Side-chain changes in a minibinder against 5-formyltetrahydrofolate cyclo-ligase

The target was 5-formyltetrahydrofolate cyclo-ligase from Spiribacter, an enzyme of folate metabolism. The site was an arginine-rich surface of helices, strands and loops, with nonpolar side chains and backbone groups exposed among the charges.

Target sequence: MTREPRDPATAAHKQALRQSLRAARRAVRGRAAAQAAAALTWRVQHLPIWQRARVVGLFLSGDGEIETTALIHAAHQAGKHVALPVIRPPRGQRGRRAVLQQGALVFRDYQPGDALRPGWLGIPEPIRTHRRVIPLNTLDLLLMPLVGFDDQGHRLGMGGGFYDRTLAARTRFRRPRLVGIAHACQQVSALPSEPWDQPLEACVTDQRTLTW

The starting design was a helical minibinder of 93 residues: SEDEEEAEALVEELERYADRAREQMIEGKPNQQAIFHRLRAASLLAEILQQGEYLEETEEAVEDAEEQAESGEDQEELEELKRLHRRAKRLLQ

Predicted complex (target, then binder):
């Protein structure tokens, strides 16, 4: 089932926001990007949910996303299991269109020193021969990438719908708890939302922590 | 149907089992790997019952939990997991 906006004007508005916010985050580079990553890592480690979590979903940064390498190392130093997203094609379908329209994420265990390979849509993934699936409901905390977020806990992703489709499978469990991580420049005052959008419990940037 | 009622009850049992395992991990109970894989297996079993589609990773997760079990408590938790696994498989065949 495709996760598309009901209103074409809303879709166009979201696309314009994606373009401007991606440009803004890409402009954070070099020393500023390194400082932002360090500040983010510090703030995340001071969250009570981080301190309690034993199984954490994270991601490998791309396209100007705030860097997560130090945070992944911090999770491992604290003895946590780290899971990274891998695109799962729809059953019986392996074409690019089917993946973009119906694909979801699975999370796979990532251990220190694991090698990575390009996966679907160029997203790096752990080499499969040793990578156990970590079910969504096993995660205590999911630290999510985003393009934008607002003052109400809504988030704007890249438009493929992978996280929303994956999170729609959450059952009566209230896990994982959802926390966005981003550069401060990715905040906007309000975002349009859809019935299927999964709101964040918190968002952490290099400059602040917001909770909802 | 009776099978649908049993599947829902089994999902509830799996959710309680997973919650217990998660709490044990948070509390720092010994043999964190055994607990992690039991949590993982129970979560996969609940997923396949709700989606109606068996995932081969489910058997691997139960085997991983079995490989990590050491103490008598580990063995008791593992036996409960194995019973839940067999029930799930019967419901999906």
């Amino acid at each position: 089932m495709t996760r598309e906006p009901r209103d074409p004007a809303t879709a166009a508005h979201k696309q314009a926001l994606r373009q401007s916010l991606r440009a803004a985050r890409r402009a954070v580079r070099g020393r500023a990007a390194a400082q932002a990553a360090a500040a983010l890592t510090w703030r995340v480690q001071h969250l009570p949910i981080w301190q309690r979590a034993r199984v954490v979903g994270l991601f490998l940064s791309g396209d100007g996303e705030i860097e997560t390498t130090a945070l992944i190392h911090a999770a491992h130093q604290a003895g946590k299991h780290v899971a990274l997203p891998v695109i799962r094609p729809p059953r019986g379908q392996r074409g690019r269109r089917a993946v973009l329209q119906q694909g979801a994420l699975v999370f796979r265990d990532y251990q220190p020193g694991d090698a990575l390979r390009p996966g679907w849509l160029g997203i790096p993934e752990p080499i499969r021969t040793h990578r156990r699936v970590i079910p969504l409901n096993t995660l205590d905390l999911l630290l999510m990438p985003l393009v934008g977020f607002d003052d109400q806990g809504h988030r704007l992703g890249m438009g493929g719908g992978f996280y929303d489709r994956t999170l729609a499978a959450r059952t009566r469990f209230r896990r994982p708890r959802l926390v966005g991580i981003a550069h401060a420049c990715q905040q906007v005052s309000a975002l349009p939302s859809e019935p299927w959008d999964q709101p964040l419990e918190a968002c952490v940037t290099d400059q602040r922590t917001l909770t909802w | 149907s009776e099978d649908e009622e049993e599947a829902e009850a089994l999902v509830e049992e799996l959710e309680r089992y997973a919650d217990r395992a998660r709490e044990q991990m948070i509390e720092g109970k010994p043999n964190q790997q055994a607990i992690f894989h039991r949590l993982r297996a129970a979560s996969l079993l609940a997923e396949i019952l709700q989606q109606g589609e068996y995932l081969e990773e489910t058997e691997e997760a139960v085997e991983d939990a079995e490989e990590q079990a050491e103490s008598g408590e580990d063995q008791e938790e593992l036996e409960e997991l194995k019973r839940l696994h067999r029930r799930a498989k019967r419901l999906l065949q």

All structures and changes in binding described here were computed, and none was checked by experiment. In the starting model, the binder's first helix formed salt bridges with the target, its second lay along target residues Arg132 to Thr138, and its third touched one end of that stretch. Each trial mutated the best design so far, called the working design, and was compared with it.

The first trial combined Asp19→Gly in the first helix with Gln51→Ala in the second. Asp19 had formed a salt bridge with target Arg175, while Gln51 had no lasting partner. The result was a large predicted loss, and the variant could not be placed reliably on the target. Glycine removes the charge and tends to destabilize helices, which may explain this, although the mutations were not separated.

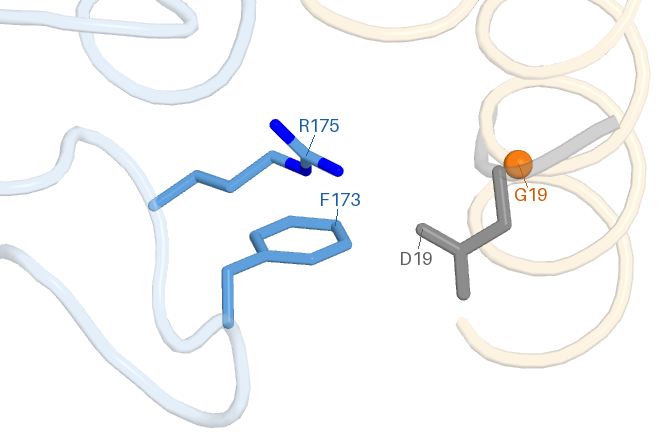
Asp19→Gly is shown near target Phe173 and Arg175, with the old side chain in gray, the new residue in orange and target residues in blue. These views use one predicted model apiece and draw its polar contacts as dashes; a bond that most other predictions lack is treated as absent in the text.

The second trial made Glu53→Gln in a binder loop, where the glutamate had paired with target Arg91. Predicted binding was essentially unchanged, and the mutation was not kept. Gln53 only grazed target Arg88, while binder Gln51 gained a hydrogen bond to the backbone of target Ala169. The salt bridge was perhaps worth little, or the new bond offset its removal.

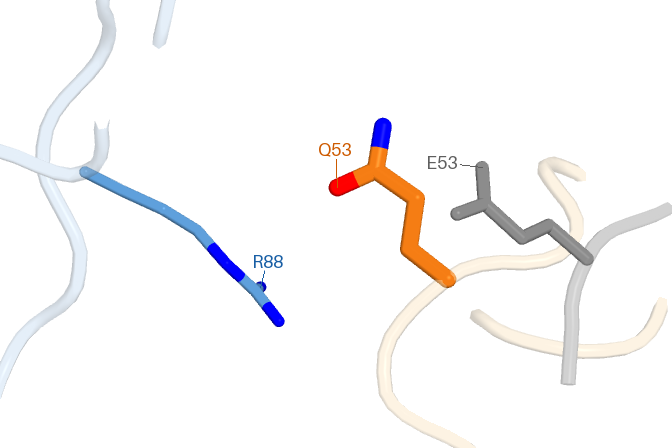
Glu53→Gln is shown near target Arg88, with the old binder overlaid on the new pose.

In the third trial, Glu47→Trp in the second helix accompanied Ser71→Asp in a loop. Glu47 had scarcely reached target Pro135, and Ser71 had made no consistent contact. The pair gave a predicted gain and entered the working design. Trp47 lay against target Pro135, Leu136, Asn137, Ala169 and Phe173, whereas Asp71 stayed out of the interface. Binder Ile26 also met target Arg54, and the Glu53 salt bridge disappeared. A broad indole ring covering a largely nonpolar patch was the likeliest explanation, though no variant tested it alone.

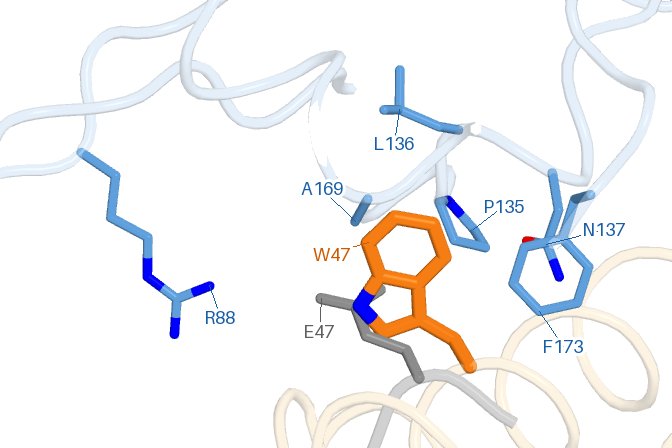
Glu47→Trp is shown with target Arg88, Pro135, Leu136, Asn137, Ala169 and Phe173.

The fourth trial tested Arg22→Thr in the first helix. Arg22 had donated hydrogen bonds to the backbone of target Asn137 and Thr138, paired with Asp140, and rested against Arg175 despite their like charges. A large predicted loss followed, with no dependable model of the complex. Threonine, short and neutral, presumably could neither reach those backbone groups nor balance the aspartate.

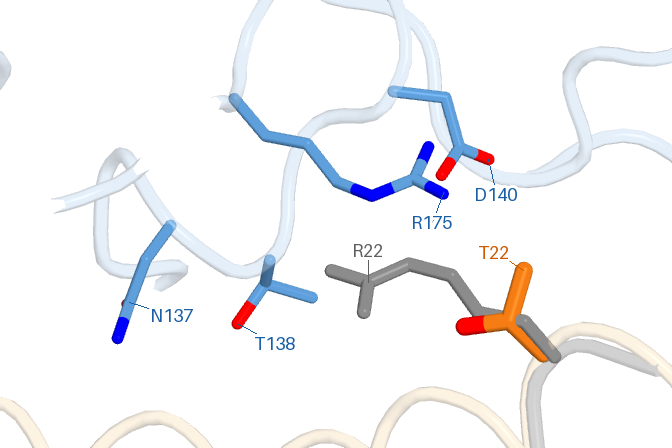
Arg22→Thr is overlaid on the earlier pose beside target Asn137, Thr138, Asp140 and Arg175.

The fifth trial brought together Met25→Trp in the first helix and Arg40→Tyr and Ser43→Leu in the second. Met25 had leaned on target Arg54, and Arg40 had hydrogen-bonded to the backbone of target Val133 while touching Ile134. Ser43 had sat against target Asn137 and Thr138, hydrogen-bonding to both. The predicted loss was large, and no convincing bound arrangement emerged. Crowding by bulky side chains and the removal of polar contacts were both plausible causes, but no single mutation could be blamed.

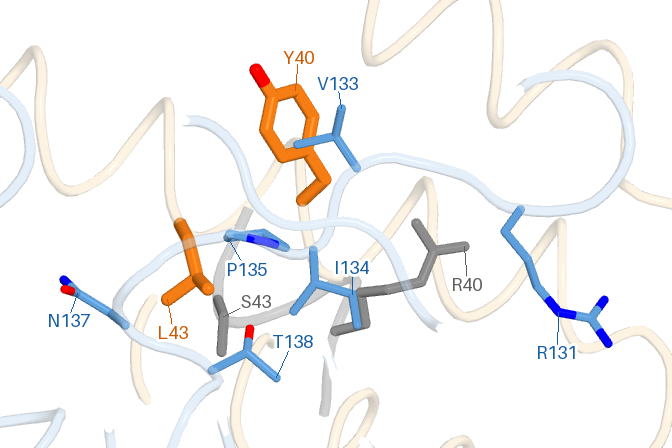
Ser43→Leu and Arg40→Tyr are shown with target Arg131, Val133, Ile134, Pro135, Asn137 and Thr138.

The sixth trial paired Glu23→Met with Arg40→Phe. Glu23, in the first helix, had formed a salt bridge with target Arg52, and Arg40 had engaged target Val133 and Ile134. This variant suffered a large predicted loss, and its position on the target was uncertain. Both aromatic replacements of Arg40 were thus consistent with a need for arginine's backbone hydrogen bonding, although each came with other mutations.

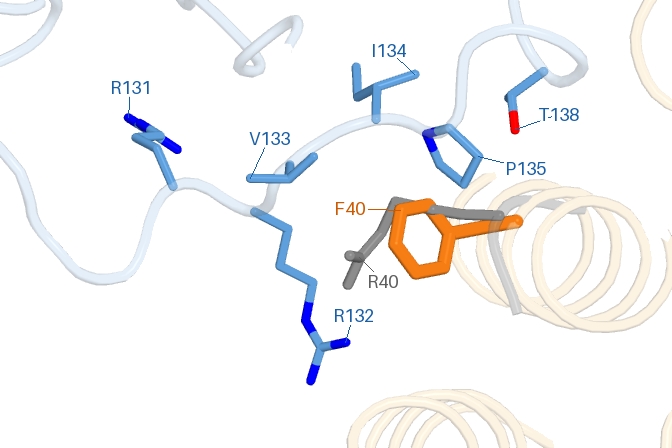
Arg40→Phe is shown with target Arg131 through Pro135 and Thr138.

The seventh trial made Leu44→Phe in the second helix, where leucine had rested on target Pro135. It produced a predicted gain and was carried forward. Phe44 reached target Val133 as well as Pro135, while binder Tyr54 left Val133 and binder Trp47 left target Asn137. The wider ring probably covered this nonpolar stretch more fully.

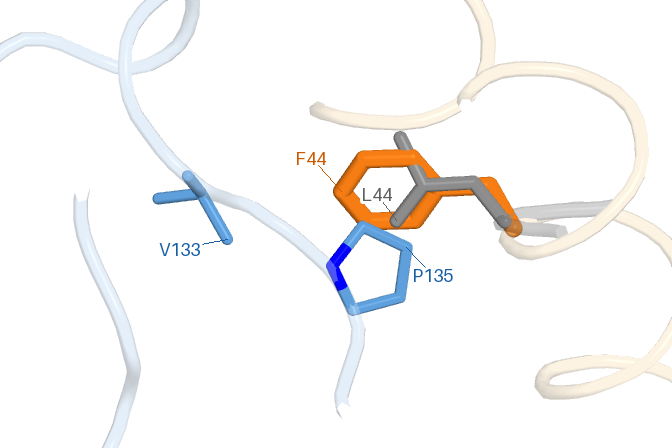
Leu44→Phe is shown with target Val133 and Pro135.

The eighth trial introduced Gln50→Leu in the second helix. Gln50 had hydrogen-bonded to the backbone of target Ala169 and lain against Arg172 and Phe173. The outcome was a predicted loss, so glutamine stayed. Leu50 kept the packing but could not make the hydrogen bond. Although binder Trp47 regained target Asn137, binder Glu15 parted from target Phe173 and binder Arg22 lost its bond to target Thr138. In this background, the forfeited contacts may have outweighed any benefit from a nonpolar side chain.

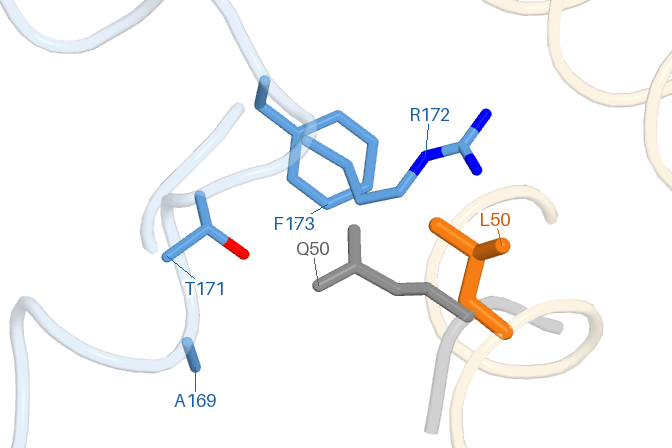
Gln50→Leu is shown with target Ala169, Thr171, Arg172 and Phe173.

The ninth trial combined Gln50→Leu with Glu60→Gln and Glu67→Ala in the third helix. Gln50 had the contacts just described, and neither glutamate had a regular target partner. Together they yielded a predicted gain, and all three joined the working design. Leu50 again lay against target Arg172 and Phe173, Gln60 met target Arg131, and binder Glu8 formed a salt bridge with target Arg172. Since Leu50 alone had been unfavorable, one or both third-helix mutations apparently tipped the balance, perhaps through the Arg131 contact or reduced repulsion within a very acidic helix.

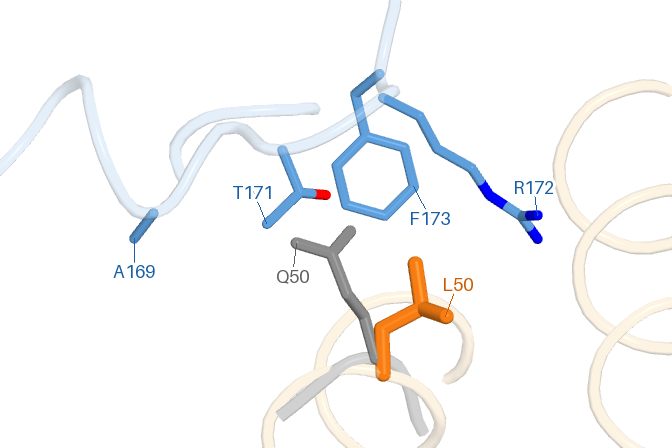
Gln50→Leu is shown beside target Ala169 and Thr171 through Phe173.

The tenth trial made Gln60→Asp, replacing the residue that lay against target Arg131. A predicted loss resulted. Asp60 kept that contact and added a salt bridge and a backbone hydrogen bond to Arg131, with which binder Glu63 also paired. The contacts did not explain the outcome. Aspartate's poor helix propensity, or the return of negative charge to this helix, may have cost more than the new bonds supplied.

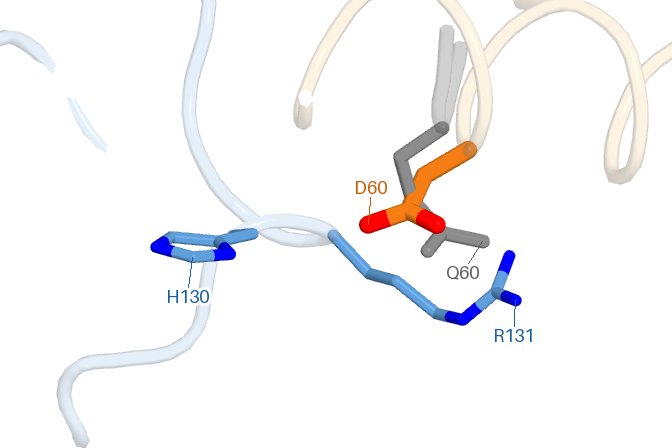
Gln60→Asp is shown with target His130 and Arg131.

The eleventh trial joined Phe44→Ala to the reversion Leu50→Gln. Phe44 had covered target Val133 and Pro135, and Leu50 had touched target Arg172 and Phe173. There was a large predicted loss. Ala44 only brushed Pro135, and Gln50 found no stable partner. Hydrogen bonds from binder Arg40 to target Val133 and from binder Gln33 to target His81 also vanished. Reduced nonpolar packing probably loosened the second helix, though each mutation's share was unknown.

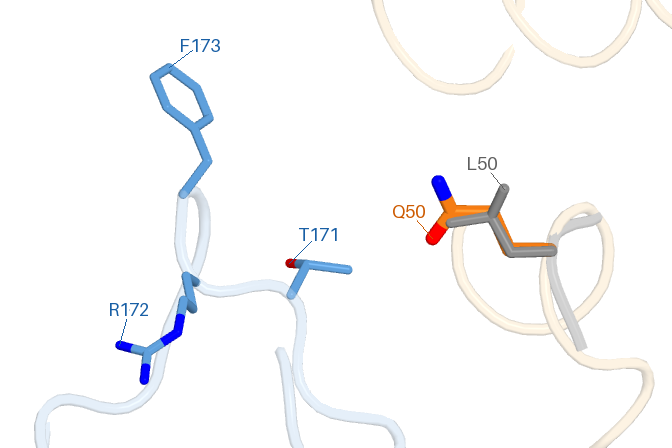
Leu50→Gln is shown with target Thr171, Arg172 and Phe173.

In the twelfth trial, Glu23→Gln came with Ser43→Gln. Glu23 had paired with target Arg52, and Ser43 had bonded to target Asn137 and Thr138. These mutations led to a large predicted loss. Gln23 hardly reached Arg52, Gln43 exchanged the Thr138 hydrogen bond for one to the Asn137 backbone, and binder Gln33 lost its bond to target His81. As in the fifth and sixth trials, enlarging residue 43 or neutralizing residue 23 could have been responsible.

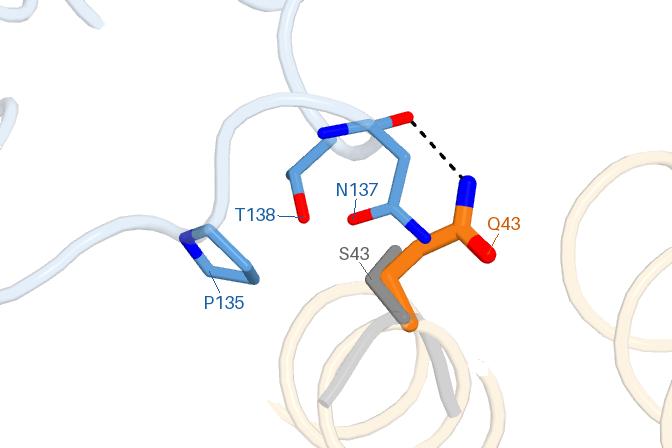
Ser43→Gln is shown with target Pro135, Asn137 and Thr138.

The thirteenth trial combined Leu50→Gln, at the contact with target Arg172 and Phe173, and Gln60→Asp, at the contact with target Arg131. Here the predicted loss was large. Gln50 retained the packing and hydrogen-bonded to Arg172, and Asp60 behaved as before, but binder Glu8, Glu15 and Gln33 lost their respective contacts with target Arg172, Phe173 and His81. Because Asp60 alone had cost less, leucine appeared preferable at position 50 in this background, unlike in the eighth trial.

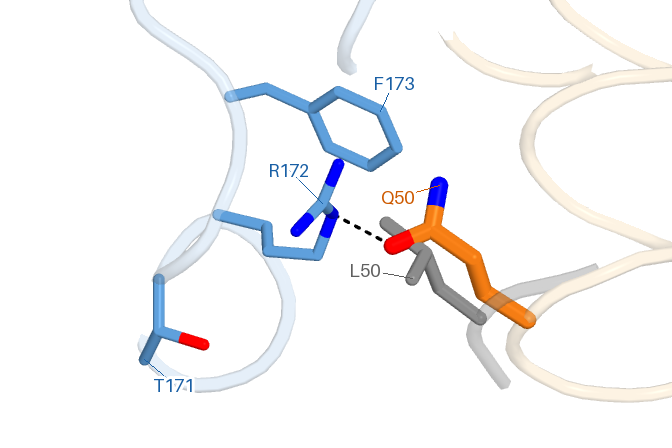
Target Thr171, Arg172 and Phe173 are drawn around Leu50→Gln.

The fourteenth trial paired Leu50→Gln with Glu56→Asp. Leu50 had rested on target Arg172 and Phe173, while Glu56, in the third helix, had touched and hydrogen-bonded to target His130. The variant showed a large predicted loss. Gln50 lay along target Thr171 to Phe173, but Asp56 no longer held any contact. Aspartate was probably too short to reach His130, although the reversion may also have contributed.

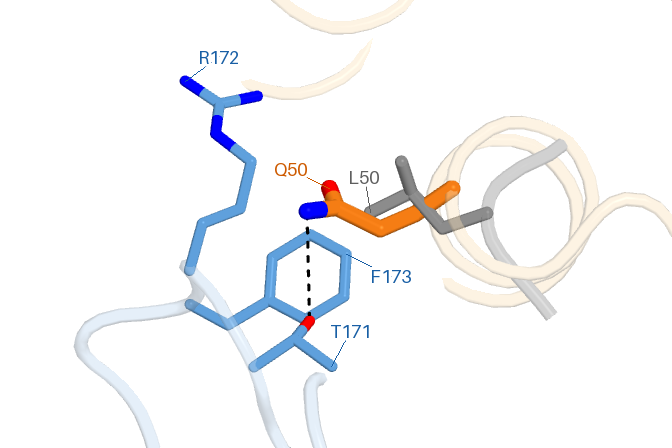
Leu50→Gln is shown beside target Thr171 through Phe173.

The fifteenth trial placed Val11→Asp and Met25→Asp in the first helix. Val11 had lightly touched target Phe173, and Met25 had lain against target Arg54. A large predicted loss ensued, and the complex could not be modelled with confidence. Acids might seem suited to so basic a target, but these two could have removed nonpolar packing and destabilized an already acidic helix.

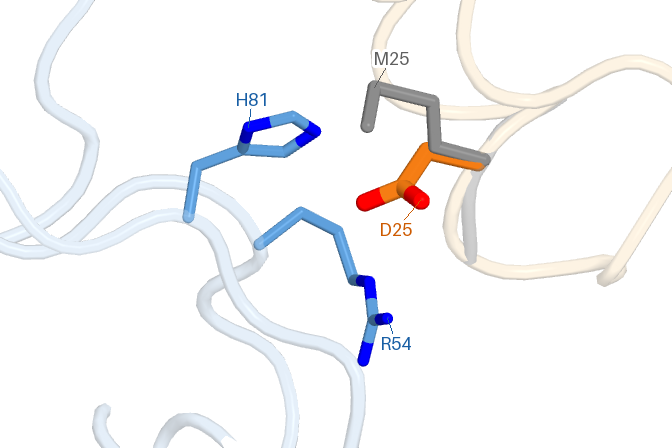
Met25→Asp is overlaid on the earlier pose near target Arg54 and His81.

The sixteenth trial tested Phe44→Ile, where the ring had spanned target Val133 and Pro135. This single mutation caused a large predicted loss. Ile44 touched only Pro135, and binder Gln33 lost its hydrogen bond to target His81. Leucine, alanine and isoleucine had all fallen short of Val133, suggesting that reach and shape mattered beyond hydrophobicity alone.

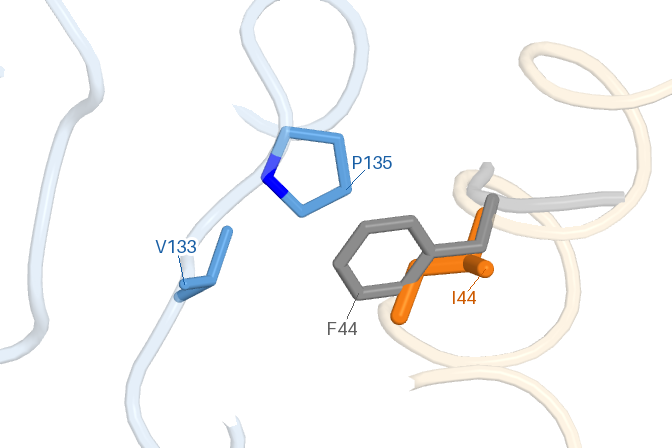
Phe44→Ile is shown with target Val133 and Pro135.

The best design overall was that of the ninth trial, carrying Leu44→Phe, Glu47→Trp, Gln50→Leu, Glu60→Gln, Glu67→Ala and Ser71→Asp. It showed a large predicted gain over the start, and its interface was modelled with confidence.

Final sequence: SEDEEEAEALVEELERYADRAREQMIEGKPNQQAIFHRLRAASFLAWILLQGEYLEETEQAVEDAEAQAEDGEDQEELEELKRLHRRAKRLLQ

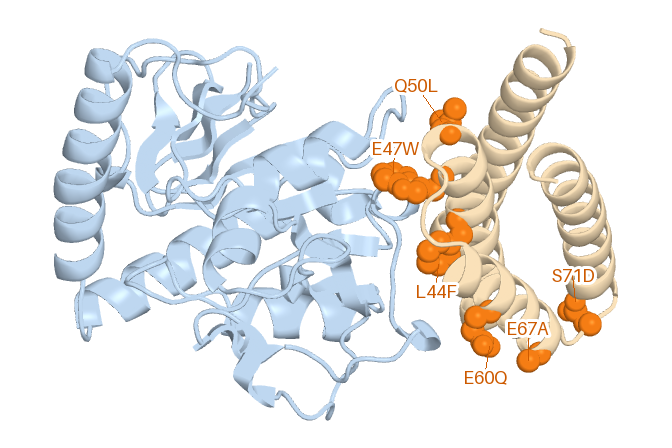
The final complex is shown with the target in pale blue, the binder in pale orange and the side chains that differ from the start as orange spheres.

The predictions favored a binder whose second helix covered the target's nonpolar patches with large side chains. The clearest case was phenylalanine at position 44, across target Val133 and Pro135. Tryptophan at 47 lay between target Leu136 and Phe173, and leucine at 50 met target Arg172 and Phe173, though it was favored only alongside the neutral binder residues Gln60 and Ala67. Binder Phe36 and Leu39 added packing but were never varied.

Around this core, the predictions favored arginine at position 22, facing target Asp140 and the Asn137 backbone. With less certainty, because they changed only in combination, they favored binder Arg40 for bonding to the target backbone, a small Ser43 against target Thr138, Met25 against target Arg54, and the acids Asp19, Glu23 and Glu56 facing target arginines and His130. They disfavored smaller side chains at 22 and 44 and aspartate at 60, and probably also aromatic rings at 40, bulk at 43, and new glycines or aspartates within helices. Even on this arginine-rich surface, extra salt bridges did not ensure a predicted gain.